# Reshaping a minibinder against a brittle star fatty acid-binding protein

An arginine stood out at this site: a long, positively charged side chain on a loop, directly beside a leucine. It belonged to the target, the brain-like fatty acid-binding protein of Amphiura filiformis, and the binder facing it was a helical protein of 64 residues. All structures and binding effects described here were computed, and none was measured.

Target sequence: MAGAQETAEVKVMVNFSGTWKLEKSENFDELLKAMGVGFIARKAITGLKPEFTITQDENNFHIISKNRLQSRESRFKVGEEFREKHPLKDDVNRLLVTWEGDTLVQTPLDEGTKERADKMTRSLEDGKMIIRTYKGDIVATRTFVKS

Starting binder sequence: MTEAERKFAEVYAEVVEDYPSFRDPVKKRYVRDKIFEGMDAAKMSREAMRRLIREVIRAIAENQ

Computed backbone of the complex, before any changes:
């Protein structure tokens, strides 16, 4: 019997699994304003503290986003287009998540609108999850700690 | 209850039928109160109220 031994490399992959609570928020009001969010909505949003529960298996992600008012669920595989329902319309948002180094980059695939961010990234820095959201020249940075 | 408060309560109840998690006024008092506090309900049409309420709910859902 001829056998070929194939040695699989074990890749150490950044793992975002955990429950993450908001610790700090920088420039988020300015981001929301740039996206056309009105004053009342900005006051309400910036008064909330989101929590993310992430289950990651290699490139497969399940993310539950929760605040005191509402819960939202997303499932995706890095590199594969996925869809999320719009909360008020029969529209769907088409999204793609890719790796750039150890950073997850989420990009919308549909035409940009004022009310949609240009992209959002997730990275791990000193054991904290950093979410950066981009709109034009504005970058909002939200820092989350594992609970 | 003022006329403005009654009008807002009716419109809010209509809009949140599409958002079950916002139908519970005890749990959602924060958001409902922020909306009413920030609006001039006496001068707003019901349609303007609907748009504002939807805008706030959508913004919360999309920006967590």
């Amino acid at each position: 019997m001829a056998g070929a031994q194939e040695t699989a490399e074990v890749k150490v992959m950044v793992n975002f699994s955990g429950t993450w609570k908001l610790e700090k928020s920088e420039n988020f009001d300015e981001l929301l304003k740039a996206m056309g969010v009105g004053f009342i909505a900005r006051k309400a949003i910036t008064g909330l503290k989101p929590e993310f529960t992430i289950t990651q298996d290699e490139n497969n992600f399940h993310i539950i986003s929760k605040n005191r008012l509402q819960s939202r669920e997303s499932r995706f595989k890095v590199g594969e287009e996925f869809r999320e329902k719009h909360p008020l319309k029969d529209d769907v948002n088409r999204l793609l998540v890719t790796w750039e180094g150890d950073t997850l980059v989420q990009t919308p695939l549909d035409e940009g609108t004022k009310e949609r961010a240009d992209k959002m990234t997730r990275s791990l820095e000193d054991g904290k999850m950093i979410i950066r959201t981009y709109k034009g020249d504005i970058v909002a940075t939200r820092t989350f700690v594992k609970s | 209850m003022t006329e403005a408060e009654r009008k807002f309560a009716e419109v809010y109840a209509e809009v949140v039928e599409d958002y079950p998690s916002f139908r519970d006024p005890v749990k959602k008092r924060y958001v409902r109160d922020k909306i009413f506090e920030g609006m001039d309900a006496a001068k707003m049409s019901r349609e303007a109220m609907r748009r504002l309420i939807r805008e706030v709910i959508r913004a919360i859902a999309e920006n967590q």

That arginine was target R68, and binder Y30 began against it. The site also included a largely nonpolar helical region (L32, M35, I40, A41, A44, I45), polar strand residues (S65, N67, Q70, R72) and a loop bearing H86, P87 and L88. Each candidate was made from the best design up to that point, called the parent, and compared with it.

## Candidate 1: Y30->W and A59->F

Predicted affinity following Y30->W and A59->F turned out far lower. In the parent, Y30 hydrogen-bonded to the backbone of target A44 and lay against A44, L48 and R68, while binder A59 only grazed target V37, A41 and I45.

The candidate could not be placed reliably on the target, leaving no new contacts to interpret. Both mutations added bulk and tryptophan lacked the tyrosine hydroxyl, so crowding or a lost hydrogen bond were possible causes. Neither mutation was kept.

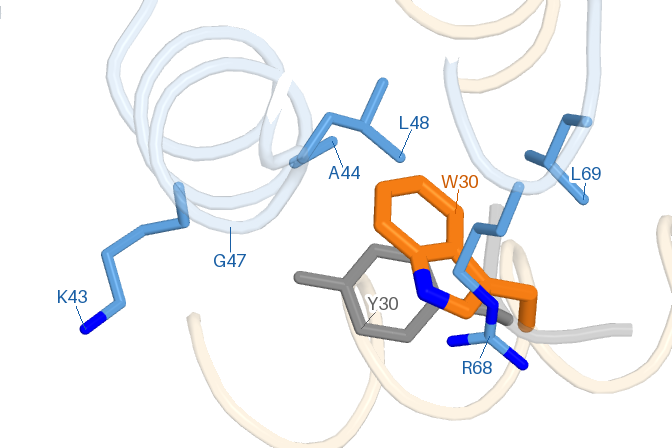
Binder Y30->W near target A44, L48, R68 and L69, with the old side chain in gray, the new one in orange and target residues in blue. In every panel, a dashed line is a polar contact in that particular model; some don't hold up in repeat predictions, and the text doesn't count them.

## Candidate 2: Y30->Q, G38->L, A59->Y and I60->L

Here Y30->Q, G38->L, A59->Y and I60->L lowered predicted binding. The binder shifted, Q30 lost the tyrosine's hydrogen bond and packing, and L38 merely brushed target R68. Binder Y59 reached target F28, L32, M35 and I45, while binder L60 traded target A44 for L69 and Q70 and made backbone hydrogen bonds to Q70 and R72. These gains apparently did not offset the losses, and the parent stayed.

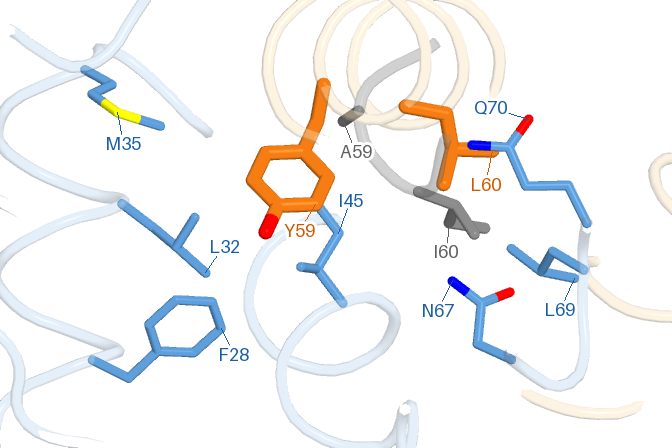
Binder I60->L and A59->Y with target F28, L32, M35, I45, L69 and Q70.

## Candidate 3: Y19->L and R58->A

The pair Y19->L and R58->A was worth a look, because it impaired modelled binding. Both original side chains rested on target L88. Binder L19 still did, but A58 scarcely reached target H86 or L88. An arginine's long carbon stem can cover a nonpolar neighbor, so shortening it may have mattered, although the smaller residue at position 19 could also have contributed. The pair was dropped.

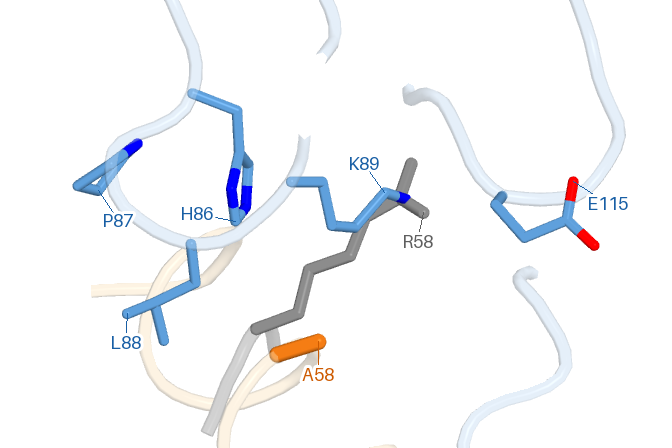
Binder R58->A beside target H86, P87, L88, K89 and E115.

## Candidate 4: V26->E and A61->I

Computed affinity after V26->E and A61->I came out far higher. Binder V26, in the second helix, had no lasting target contact, whereas E26 formed a salt bridge with target R68. In the third helix, I61 retained the backbone hydrogen bond to target R72 and extended the packing from target P87 to L88 as well.

Elsewhere, binder M39, E55 and A59 settled against target I40, A41 and I45, respectively, while binder N63 left target L32. Charge pairing and added nonpolar contact both plausibly helped, but their shares could not be separated. This candidate became the parent.

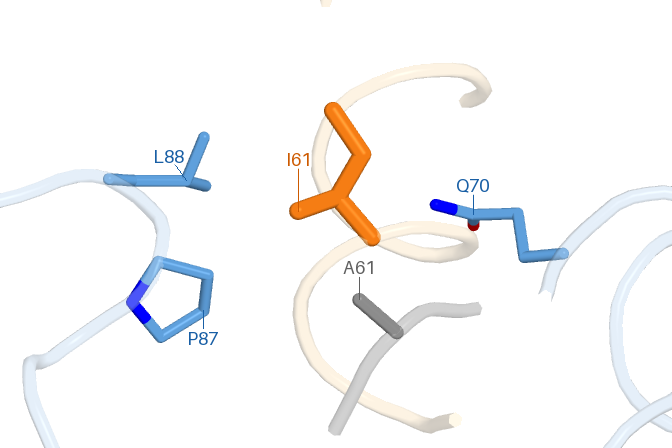
Binder A61->I with target Q70, P87 and L88.

## Candidate 5: A48->E and I61->K

Here A48->E and I61->K sharply reduced predicted binding. Binder position 48 had no persistent target contact before or after. K61 preserved the hydrogen bond to target R72, which used the binder's backbone, but lost the packing on target P87 and L88. Binder K27 also lost a hydrogen bond to the backbone of target L69. A charged side chain probably suited the proline and leucine surface poorly, and the parent was retained.

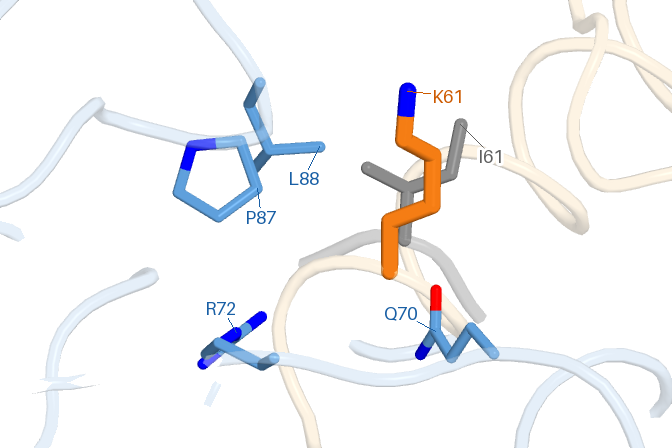
Binder I61->K near target Q70, R72, P87 and L88.

## Candidate 6: Y30->A, A42->S, I61->L and N63->F

The set Y30->A, A42->S, I61->L and N63->F deserved attention because it severely impaired computed binding. A30 kept only a glancing contact with target L69, and binder E26 lost its salt bridge. L61 moved from target R72, P87 and L88 to Q70, F63 exchanged target I45 for L32 and M35, and S42 remained outside the interface. Removing the tyrosine ring may have loosened the second helix's hold around target R68. Nothing was carried forward.

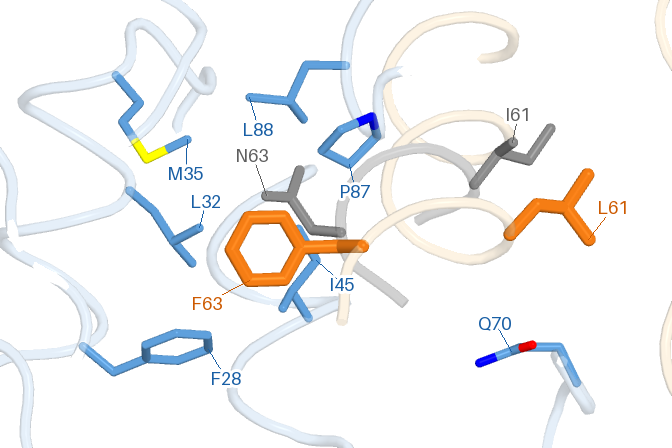
Binder N63->F and I61->L among target L32, M35, I45, Q70, P87 and L88.

## Candidate 7: E55->M, I60->V, E62->F and Q64->H

Expected affinity following E55->M, I60->V, E62->F and Q64->H proved much lower. M55 still met target A41 but lost glutamate's hydrogen bond to the backbone of target G38. The shorter V60 left target A44 and gained a backbone hydrogen bond to N67, while F62 shifted from target H86 and L88 to K85 and P87.

At the binder's tip, Q64 had hydrogen-bonded to target S65, N67 and Q70. H64 instead lay on target P87, its backbone bonded to R142. The lost polar interactions offered one explanation, and the parent stood.

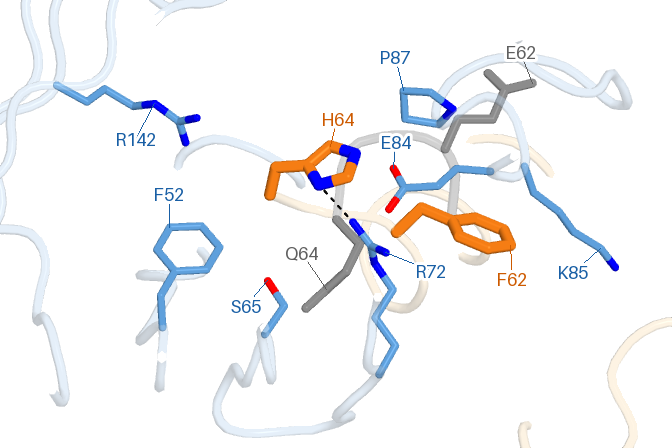
Binder Q64->H and E62->F with target S65, R72, K85, P87 and R142.

## Candidate 8: Y30->T and I61->Y

Here Y30->T and I61->Y greatly weakened modelled binding. No trustworthy arrangement of the complex emerged. Threonine was probably too short to span target A44, L48, R68 and L69 as tyrosine had, and a ring at binder position 61 may have crowded target P87 and L88. Both were discarded.

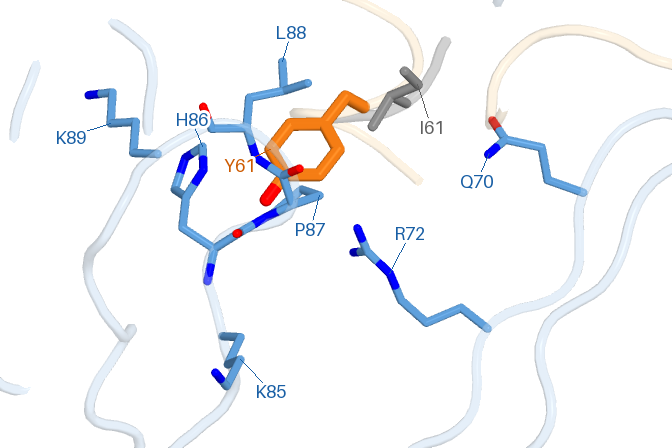
Binder I61->Y laid onto the parent's pose, near target Q70, R72, H86, P87 and L88.

## Candidate 9: I60->L and N63->Y

The pair I60->L and N63->Y merited a look, because it improved predicted binding. N63, in the binder's tail, had leaned on target I45. Y63 covered target L32, M35, V37 and I45 and hydrogen-bonded to the backbone of E115. A ring with a polar tip seemed well matched to a greasy patch with a backbone partner nearby.

L60 kept target A44, exchanged L48 and L69 for I45, and made a backbone hydrogen bond to Q70. Despite some losses, including binder Q64's bond to target N67, both mutations passed into the new parent.

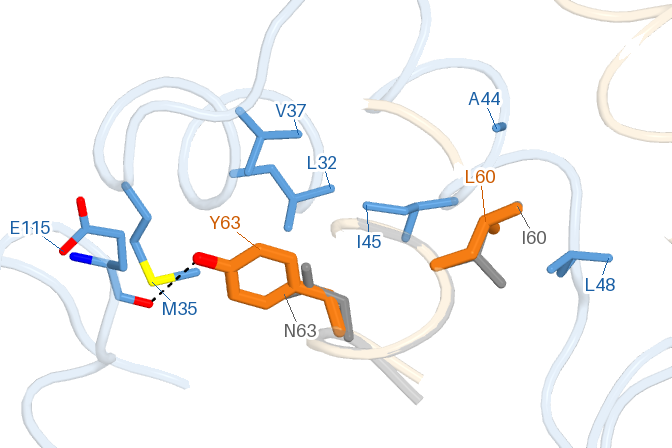
Binder I60->L and N63->Y with target L32, M35, V37, A44, I45, L48 and E115.

## Candidate 10: F22->D and V56->M

Predicted affinity after F22->D and V56->M turned out far lower. F22, in a binder loop, had rested against target Q70, but D22 found no steady partner. M56 contacted target I40 and A41 just as valine had. The missing ring was the more visible loss, though methionine's extra length could not be ruled out. New contacts between binder K27 and target Q70 did not rescue the candidate, which was set aside.

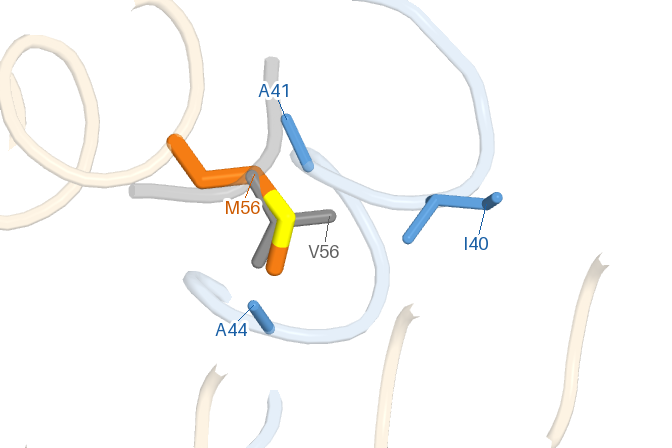
Binder V56->M beside target I40, A41 and A44.

## Candidate 11: Y30->A and Y63->F

Here Y30->A and Y63->F lowered computed binding steeply. A30 gave up the tyrosine's packing and its hydrogen bond to target A44, and binder E26 again lost its salt bridge. F63 lay on target F28, L32 and M35, but lost V37, I45 and the bond to E115, as might follow from removing the hydroxyl. Either mutation could have been costly, and both tyrosines stayed.

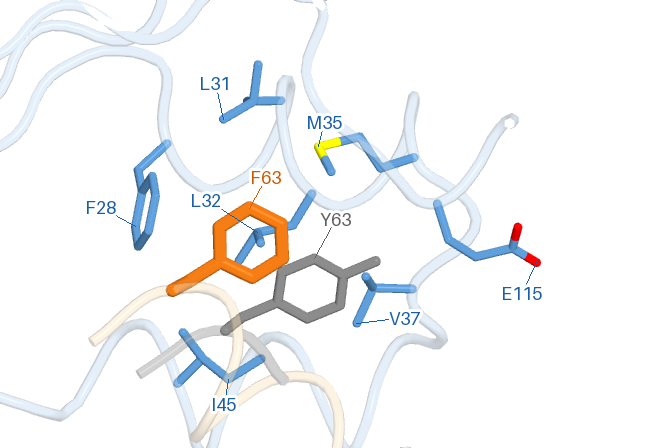
Binder Y63->F among target F28, L32, M35, V37, I45 and E115.

## Candidate 12: L52->E and E62->I

The pair L52->E and E62->I was worth examining because it left predicted binding about the same. E52 still lay against target I40, presumably through its carbon stem. I62 packed against target H86, L88 and E115, where glutamate had made only faint contact, while binder E55 lost its bond to target G38. Gains and costs may have cancelled, or both may have been small. The parent remained.

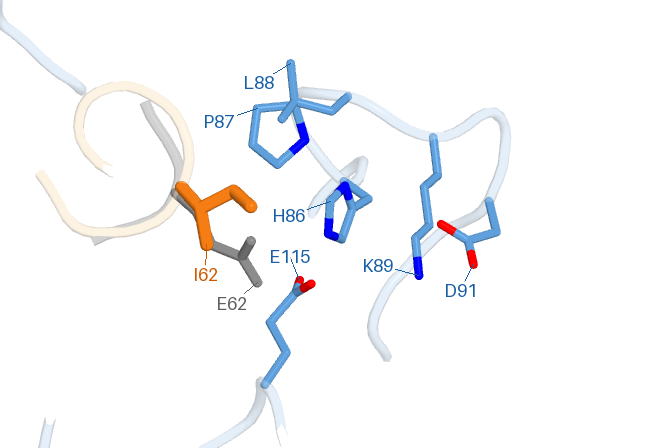
Binder E62->I near target H86, P87, L88 and E115.

## Candidate 13: L60->K and E62->D

Modelled affinity following L60->K and E62->D was much lower. The complex was too uncertain for its contacts to explain why. In the parent, L60 sat against nonpolar target A44 and I45, where burying a lysine's charge would likely be expensive, whereas E62 only skimmed the target. Neither mutation was adopted.

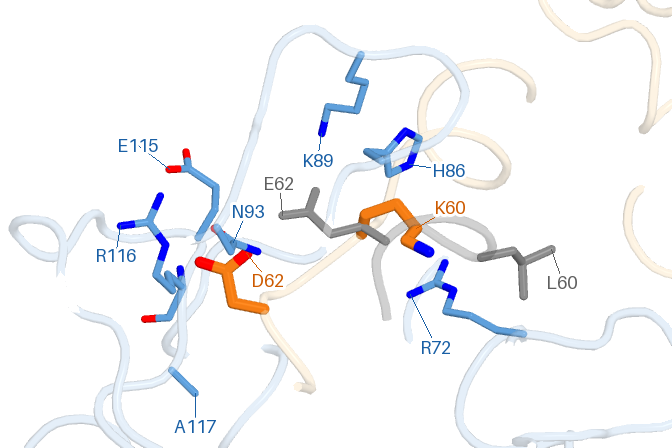
Binder L60->K and E62->D laid onto the parent's pose, with target R72, H86, K89 and E115.

## Candidate 14: Y30->D, M39->Q, L60->Y and E62->D

Here Y30->D, M39->Q, L60->Y and E62->D cut expected binding heavily. D30 formed a salt bridge with target R68, and D62 formed one with target R72. However, binder E26 and I61 lost their bonds to those same arginines, and D30 did not reach target A44 or L48. Q39 stayed on target I40, while Y60 lay across target A44, L48 and L69. The new salt bridges seemed to displace existing interactions rather than add to them, and the parent was kept.

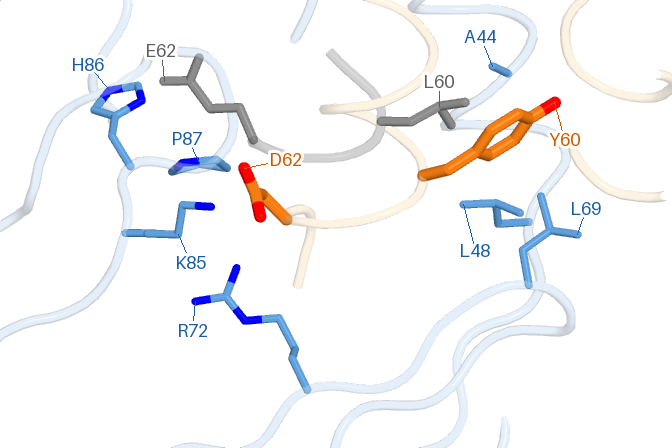
Binder L60->Y and E62->D with target A44, L48, L69, R72 and P87.

## Candidate 15: E26->I, Y30->F, V56->I and R58->E

The set E26->I, Y30->F, V56->I and R58->E was instructive because it greatly impaired predicted binding. I26 could not pair with the charge of target R68. F30 still touched target L48 and R68 but, lacking the hydroxyl, made no hydrogen bond to A44. I56 retained target I40 and A41, and E58 gained target L88, while binder M39 and L52 left target I40. The second helix's lost polar contacts were plausible causes, and the set was rejected.

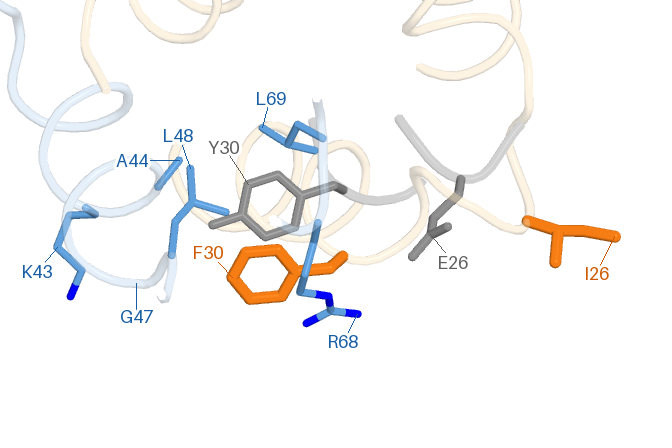
Binder Y30->F and E26->I near target A44, L48, R68 and L69.

## Candidate 16: M39->A, R58->E, I61->L and E62->M

Computed affinity following M39->A, R58->E, I61->L and E62->M turned out higher. M62 lay against target P87, L88 and E115, and E58 reached target L88, where the parent's R58 had no stable contact. L61 kept target L88 and the backbone bond to R72 but released P87, and A39 nearly lost touch with target I40.

Fuller coverage of target L88, along with removal of a negative charge near target E115, may have outweighed those losses, though no mutation was isolated. All four were carried forward.

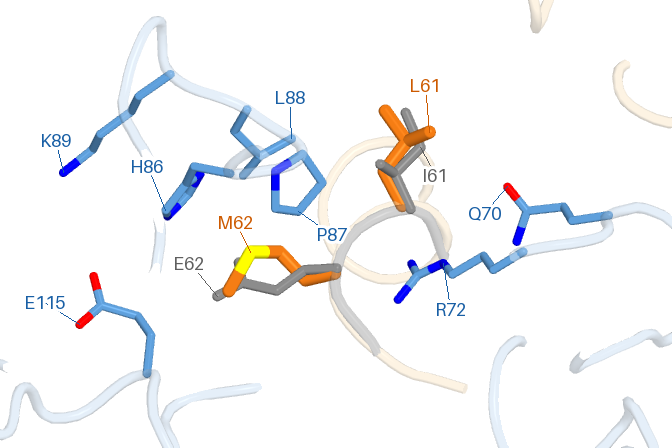
Binder E62->M and I61->L with target R72, H86, P87, L88 and E115.

## The resulting design

Candidate 16 was the best design overall, with predicted binding far better than at the start. It carried V26->E, M39->A, R58->E, I60->L, A61->L, E62->M and N63->Y, and its interface was modelled with confidence.

Final binder sequence: MTEAERKFAEVYAEVVEDYPSFRDPEKKRYVRDKIFEGADAAKMSREAMRRLIREVIEALLMYQ

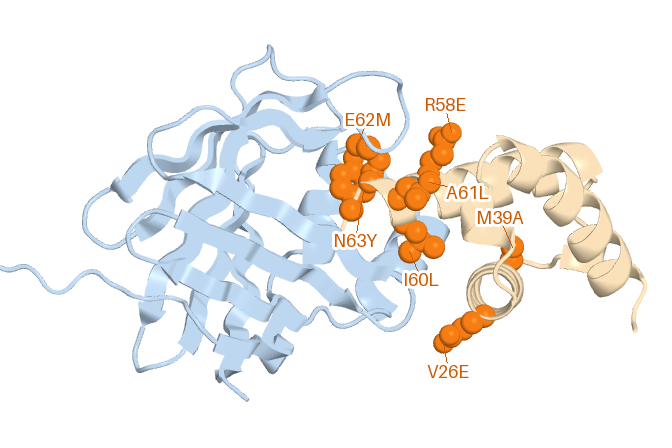
The whole final complex, with the target in pale blue, the binder in pale orange and side chains that differ from the start as orange spheres.

## What this target wanted from a binder

On the binder's second helix, the predictions favored glutamate at 26 to pair with target R68, and tyrosine at 30 to pack beside that arginine and bond to the backbone of target A44. Every candidate that replaced Y30 fared worse, although each also carried other mutations.

Along the third helix and tail, they favored aliphatic side chains at binder positions 60 and 61, facing target A44 and I45 on one hand and L88 on the other. Methionine at binder 62 suited target P87 and L88, and tyrosine at binder 63 linked the target's L32, M35, V37 and I45 patch to the E115 backbone. The best design also retained F22, V56 and the hydrogen-bonding E55 and Q64.

The predictions disfavored combinations that put lysine or tyrosine at binder 60 or 61, placed aspartate at 22 or 62, or gained salt bridges at the expense of established contacts. Context mattered throughout: I60->L, I61->L and R58->E each appeared in a losing candidate before joining a winning one, so a poor combination was weak evidence against any one of its mutations.